# Mutating a minibinder against a Staphylococcus helix-turn-helix regulator

The target is a helix-turn-helix transcriptional regulator from Staphylococcus, possibly just one domain of it.

Target sequence: MEVKRLTVMKILAQKKWSIKYLSKVVPMNYIYLVNILNKKSNPSEVMAYKIADALEVEIEDIFEFELKEV

Starting binder: SEELQRRMREVRRATEELIRLSSSGERRRLRNAAKMFAVALLGIASKRMVKRVLAKYRPRLREAIRREDARRFGRVLRAILAEVERRVLAQ

Computed backbone of the complex, before any changes:
Amino acid sequence: MEVKRLTVMKILAQKKWSIKYLSKVVPMNYIYLVNILNKKSNPSEVMAYKIADALEVEIEDIFEFELKEV
Amino acid sequence: SEELQRRMREVRRATEELIRLSSSGERRRLRNAAKMFAVALLGIASKRMVKRVLAKYRPRLREAIRREDARRFGRVLRAILAEVERRVLAQ
């Protein structure tokens, strides 16, 4: 499950949030969030959901995953 | 294996999150959590197995949703997870 980094950064800009502020809203470890956004690691499924919830978006707006016909 | 055990722990967490949200009524949160539950299941089992187990429980899941019965919804989700885990461990 890979992050759509440019989309996340666009949402943060619209909200006037830093990555640090996002880490406090989720909440989650800042370094872990930075690693996800830089595609150095993939989030767990629960963590991906919590990031999407913090940004108030559909999870497929900010993450790539396959789920057709399930 | 350690990776499988890690993935099984993650699907359990995703199941409990979806159960926790089932009484909230917040549609976006439920849609997102349901998608992550399904993705977590695909982390431990083939698409074919997941589809088969979900199809088996779909009538019971639809009934729980129709009745707005969060306790029944939770029981069905846990049954789905238990069956997938059992089939995976039997391989």
């Amino acid at each position: 499950m890979e992050v759509k980094r440019l989309t996340v950064m666009k949402i943060l800009a619209q909200k006037k949030w830093s990555i640090k502020y996002l880490s406090k809203v989720v909440p989650m470890n800042y370094i872990y969030l930075v690693n996800i956004l830089n595609k150095k690691s993939n989030p767990s499924e629960v963590m991906a959901y919590k990031i999407a919830d913090a940004l108030e978006v559909e999870i497929e707006d900010i993450f790539e995953f396959e789920l057709k016909e399930v | 294996s350690e990776e499988l055990q890690r993935r099984m722990r993650e699907v359990r967490r995703a199941t409990e999150e979806l159960i926790r949200l089932s009484s909230s009524g917040e549609r976006r949160r439920l849609r997102n959590a349901a998608k992550m539950f399904a993705v977590a299941l695909l982390g431990i089992a083939s698409k074919r197995m997941v589809k088969r187990v979900l199809a088996k429980y779909r009538p019971r899941l639809r009934e729980a949703i129709r009745r707005e019965d969060a306790r029944r919804f939770g029981r069905v989700l846990r049954a789905i997870l238990a069956e997938v885990e059992r089939r995976v461990l039997a391989q």

Every structure and binding effect described here is a computational prediction, not a measurement.

## Trial 1: R29K

Arg29, in the binder's helix 2, lies against target Asp53 and forms a salt bridge with it. Predicted binding goes down sharply with R29K.

The variant has no reliable docked structure. Lysine keeps the positive charge, and the contacts leave so large a drop unexplained. The starting design remains the parent, the best design so far.

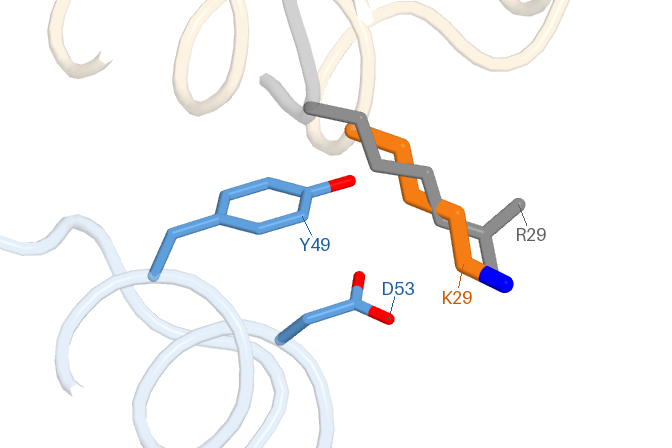
R29K near target Tyr49 and Asp53, with the old side chain gray, the new one orange and target residues blue. Here and below, any dashes link polar atoms that lie close in one sampled model; some don't hold up in repeat predictions, and the text doesn't count them.

## Trial 2: R13F and K51R

Binder Arg13, in helix 1, only grazes target Ser44 and Val46, while Lys51, in helix 3, makes a salt bridge with target Glu69. The R13F/K51R variant gains predicted affinity and becomes the parent.

Phe13 rests against target Val46 and Lys50, whereas Arg51 just brushes Glu69. Binder Glu17 also gains a hydrogen bond to target Tyr49, though Leu21 loses touch with that ring. An aromatic side chain plausibly suits the valine and the hydrocarbon stem of the lysine, but neither mutation is tested alone.

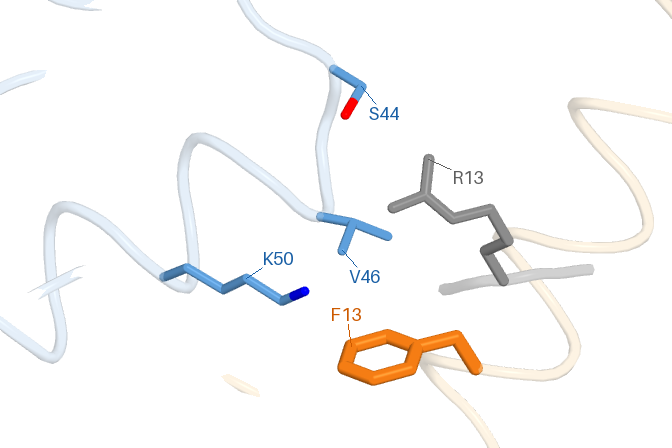
R13F with target Ser44, Val46 and Lys50.

## Trial 3: M36W and V39W

In the binder's helix 2, Met36 contacts target Glu45, Val46 and Tyr49, and Val39 contacts Met1, Glu45 and Phe65. Together, M36W and V39W are expected to lower affinity greatly, so the parent stays.

Trp36 keeps the same neighbours, and Trp39 trades Phe65 for Leu67. In helix 1, Glu10 loses its hydrogen bond to target Ser44, and both Glu10 and Phe13 leave Val46. The added bulk may prop that helix away from the target.

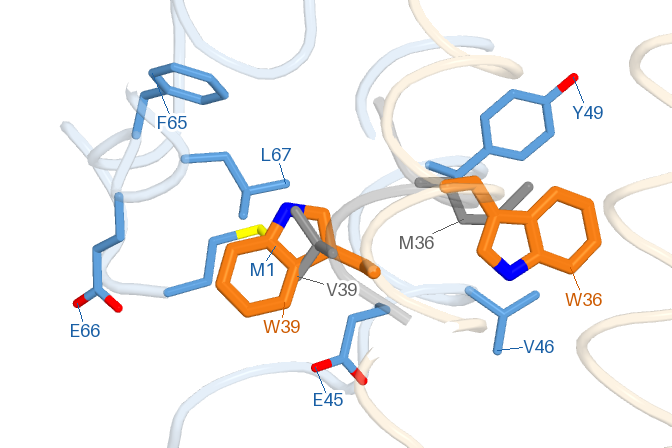
M36W and V39W among target Met1, Glu45, Val46, Tyr49, Phe65 and Leu67.

## Trial 4: S22A

Binder Ser22, in helix 1, makes no lasting contact with the target. With S22A, the modelled association seems to hold, and the parent is unchanged.

Ala22 also stays clear of the target, which probably explains the tolerance. A salt bridge appears between binder Arg28 and target Asp53, without evident benefit.

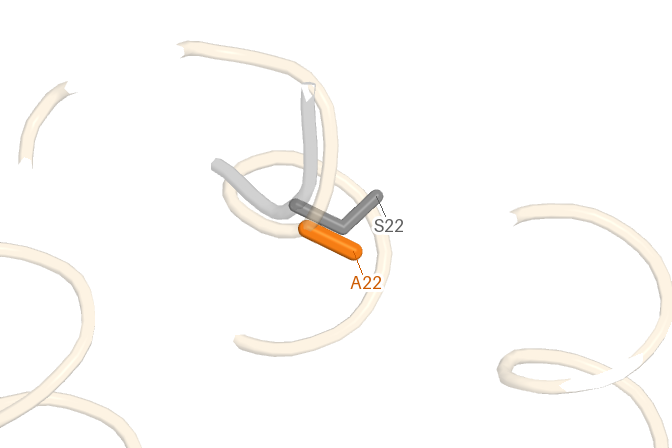
S22A, with no target residue close enough to draw.

## Trial 5: R71E

Arg71 sits in the binder's helix 4, off the interface. Predicted binding stays about level with R71E, and the mutation is not kept.

Glu71 finds no partner on the target either. Reversing a charge seems to matter little at this distance.

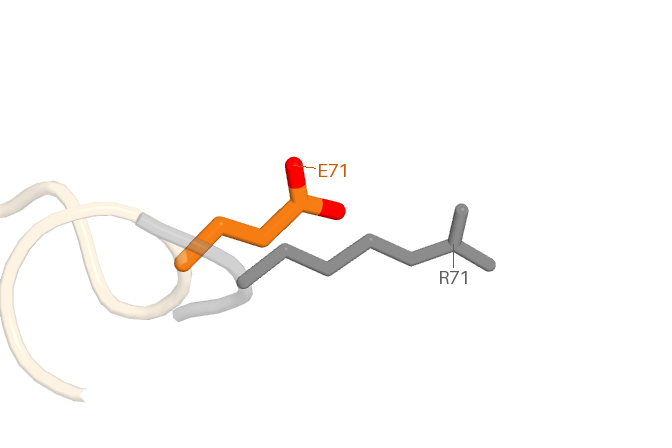
R71E, with no target residue within drawing range.

## Trial 6: F13W

Binder Phe13 lies against target Val46 and Lys50. The F13W variant gains affinity in the prediction and becomes the parent.

Trp13 keeps those contacts and also reaches target Tyr49. The larger indole ring probably covers more of the nonpolar surface along this target helix. Because it is the only mutation, the gain can be assigned to it.

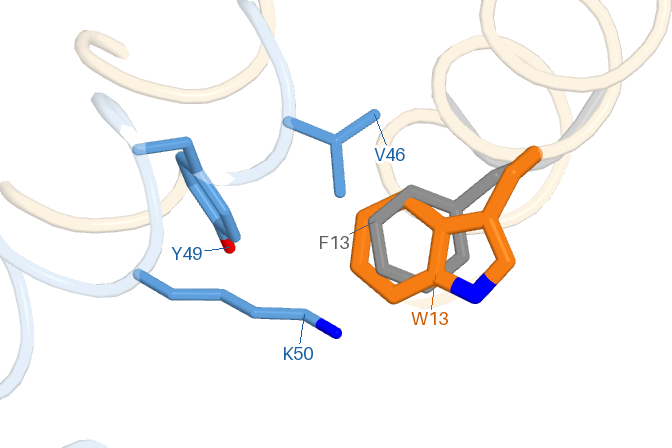
F13W against target Val46, Tyr49 and Lys50.

## Trial 7: N32F and K47N

Binder Asn32, in helix 2, nestles among target Tyr49, Glu58 and Ile59 and hydrogen-bonds to the backbone of Val57 and Ile59. Lys47, in helix 3, now pairs with target Glu69. N32F with K47N is expected to weaken binding severely, and the parent stands.

No convincing complex emerges. Phenylalanine cannot replace the amide's hydrogen bonds, and asparagine at 47 has no charge for a salt bridge. Either loss could be responsible.

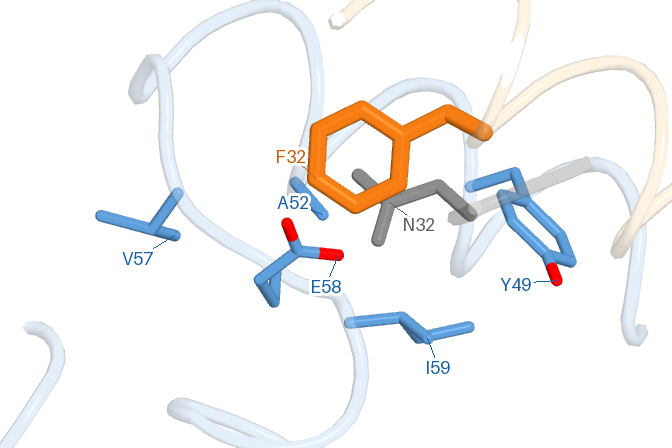
N32F beside target Tyr49, Val57, Glu58 and Ile59.

## Trial 8: S22A

Binder Ser22 still has no steady target partner in the Trp13 parent. With S22A, the computed association again seems to hold, and the serine stays.

Ala22 makes no steady contact either, so the hydroxyl appears dispensable.

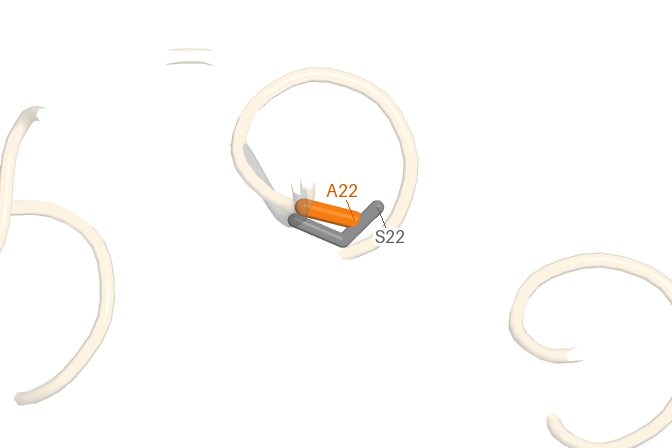
S22A in helix 1, with no target residue near enough to show.

## Trial 9: E10D, K35D and R51M

Binder Glu10 hydrogen-bonds to target Ser44, touches Val46 and sits near the like-charged Glu45. Lys35, in helix 2, forms salt bridges with target Glu58 and Glu60 and lies along Phe65 and Leu67. Arg51 skims target Glu69. Predicted binding goes down with E10D, K35D and R51M, so none is kept.

The shorter Asp10 loses the Ser44 bond, and Met51 has no steady contact. Asp35 gives up its position's salt bridges and puts a negative charge beside Glu60. That repulsion is a likely contributor, although the trial cannot separate the mutations.

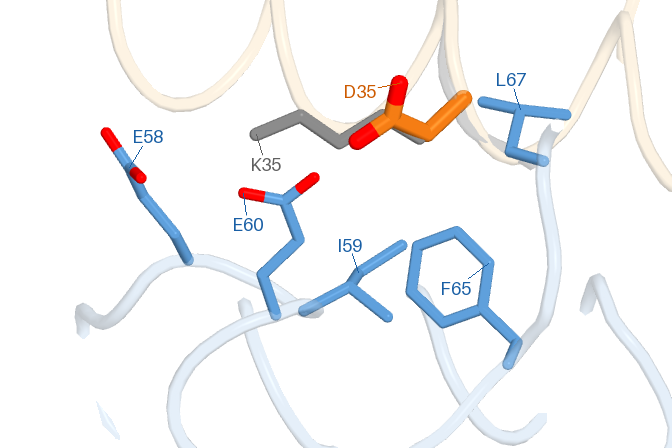
K35D near target Glu58, Glu60, Phe65 and Leu67.

## Trial 10: R27S

Binder Arg27 belongs to helix 2 but does not engage the target. The R27S variant keeps roughly the same predicted affinity and does not replace the parent.

Ser27 is equally uninvolved, and neighbouring Arg28 picks up a salt bridge to target Asp53. The charge at 27 apparently contributes little.

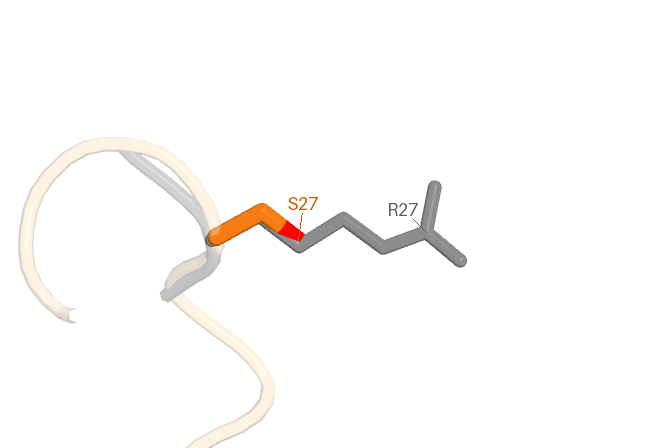
R27S, with no target residue close enough to draw.

## Trial 11: E10Q and E17D

In the binder's helix 1, Glu10 bonds to target Ser44, while Glu17 touches and hydrogen-bonds to target Tyr49. E10Q with E17D is expected to lower affinity greatly, leaving the parent in place.

Gln10 removes the like-charge pairing with Glu45 but loses the Ser44 bond. Asp17 retains its Tyr49 contacts. The Ser44 bond may help in this pose, though the contacts scarcely account for the size of the drop.

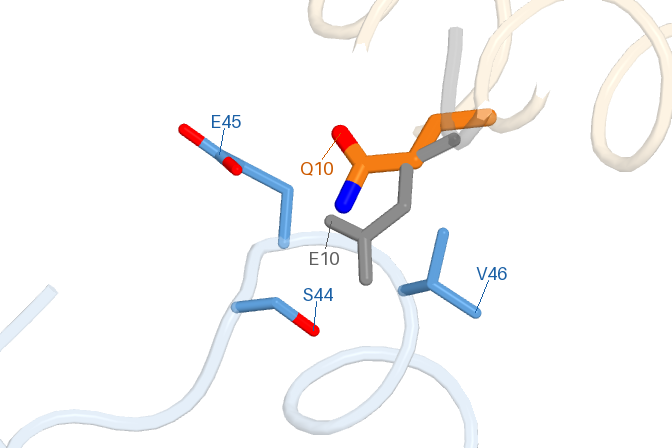
E10Q with target Ser44, Glu45 and Val46.

## Trial 12: R71E

Binder Arg71 remains away from the target in the current parent. With R71E, the modelled association seems to hold, and the parent carries on.

Glu71 again makes no steady contact, consistent with a position that accepts either charge.

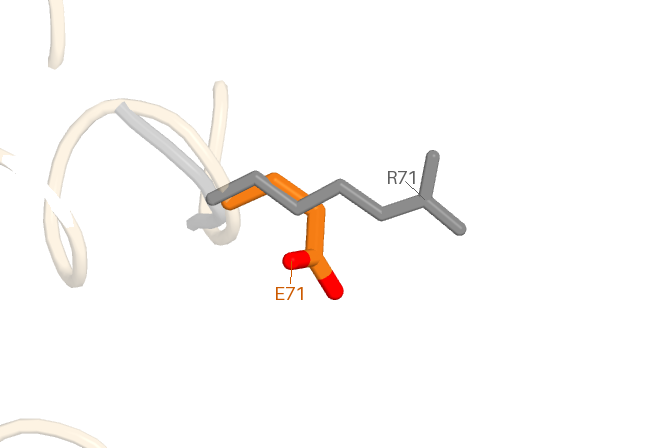
R71E in helix 4, with no target residue near enough to show.

## Trial 13: E17N, R29K and K47Q

Binder Glu17 bonds to target Tyr49, while Arg29 and Lys47 form salt bridges with target Asp53 and Glu69, respectively. Predicted binding falls steeply with E17N, R29K and K47Q, and all are discarded.

The variant does not settle into a trustworthy pose. Contacts on helices 1, 2 and 3 are altered at once, so no single mutation can be blamed.

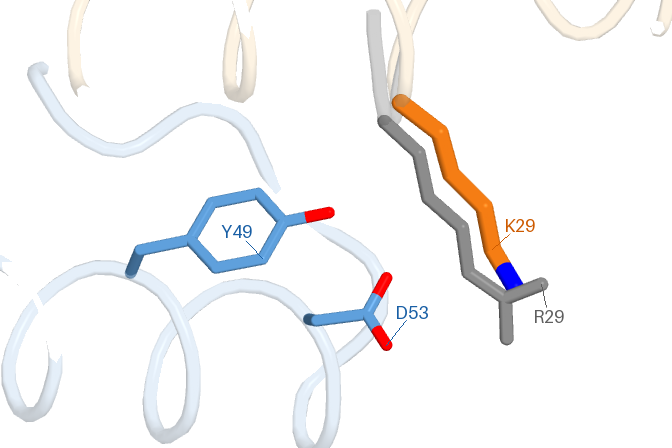
R29K beside target Tyr49 and Asp53.

## Trial 14: E10L, W13I and N32L

Binder Glu10 bonds to target Ser44, Trp13 covers Val46, Tyr49 and Lys50, and Asn32 bonds to the backbone of Val57 and Ile59. The E10L/W13I/N32L variant loses much of its predicted affinity, and the parent stays.

Its placement on the target is uncertain. The leucine side chains cannot hydrogen-bond, and isoleucine offers less surface than tryptophan. As in trial 7, a nonpolar residue at 32 may leave target backbone groups unsatisfied, though other mutations again accompany it.

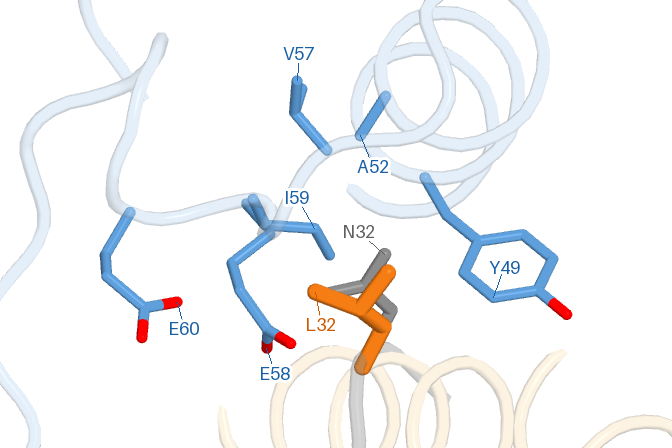
N32L, laid onto the parent's pose, near target Tyr49, Val57, Glu58 and Ile59.

## Trial 15: E10L and E17Q

Binder Glu10 and Glu17 link helix 1 to target Ser44 and Tyr49 through hydrogen bonds. E10L with E17Q is expected to reduce affinity sharply, so both glutamates stay.

Leu10 touches only Glu45, and Gln17 has no steady contact. Binder Trp13 loses target Lys50, Ala33 loses Tyr49, and Met36 moves from Val46 toward Met1 and Ile59. Without those hydrogen bonds, the binder may sit less snugly on the target helix.

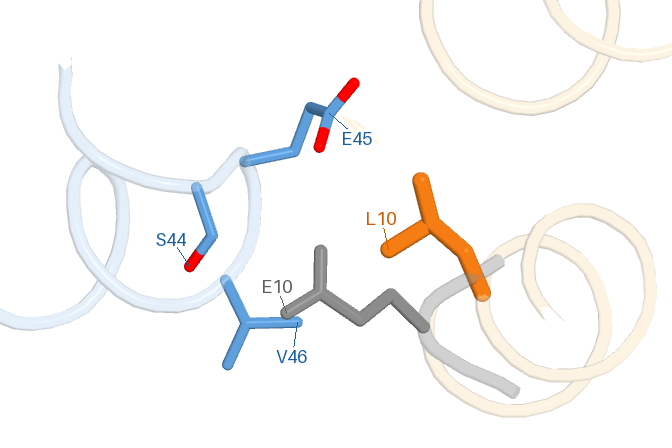
E10L near target Ser44, Glu45 and Val46.

## Trial 16: V11T, S24G and R29K

Binder Val11, in helix 1, and Ser24, in the following loop, make no steady target contact, while Arg29 pairs with target Asp53. With V11T, S24G and R29K, the predicted association improves greatly, and this variant becomes the parent.

The pose shifts. Binder Glu17 now meets target Val46, Leu18 reaches Val46 and Tyr49, and Glu10 leaves the interface, escaping the like-charged Glu45. Lys29 keeps the Asp53 salt bridge, while Thr11 and Gly24 stay off the target.

Glycine may loosen the loop and let helix 1 reseat, but no mutation is isolated here. R29K alone fares very poorly in trial 1, so its effect appears to depend on the surrounding sequence.

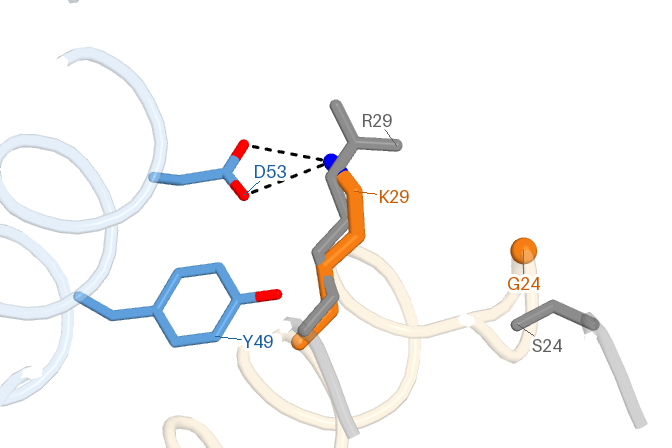
R29K and S24G, with target Tyr49 and Asp53.

## The final design

The trial 16 variant is the best overall, with a confidently modelled interface and far better predicted binding than the start. It carries V11T, R13W, S24G, R29K and K51R.

Final binder: SEELQRRMRETRWATEELIRLSSGGERRKLRNAAKMFAVALLGIASKRMVRRVLAKYRPRLREAIRREDARRFGRVLRAILAEVERRVLAQ

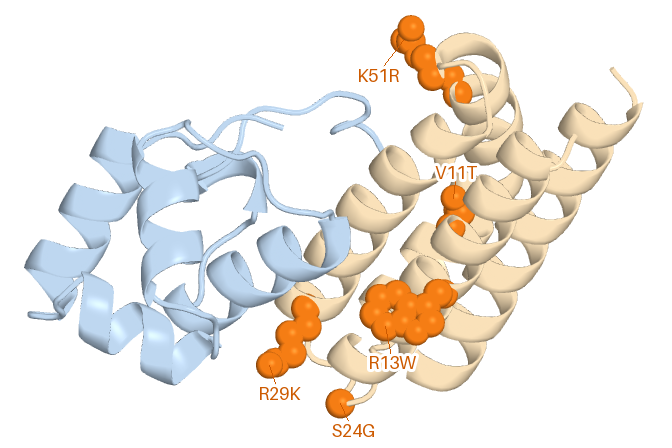
The final complex, with the target pale blue, the binder pale orange and side chains that differ from the start as orange spheres.

## What this target wants from a binder

The predictions favor nonpolar cover for target Val46 and Tyr49, supplied by binder Trp13, Leu18, Leu21 and Ala33. At 13, tryptophan outperforms phenylalanine. Moderately sized hydrophobic residues at binder 36 and 39 fit against target Glu45 and Phe65, while Ala38, Leu42 and Val50 meet Leu67.

They also favor a small amide at binder 32 for the backbone of target Val57 and Ile59. Positive side chains suit the acidic residues: binder Lys29 pairs with Asp53, Arg31 with Glu58, Lys35 with Glu60, Lys47 with Glu66 and Arg51 with Glu69. Binder Arg58 and Arg62 bond to the backbone of the target's tail.

The predictions disfavor paired tryptophans at binder 36 and 39, nonpolar residues at 32, an acid at 35 and replacing Glu10 or Glu17 in the earlier pose, although all of these are tested only in combinations. Binder positions 22, 27 and 71 tolerate the substitutions tried but offer no clear gain.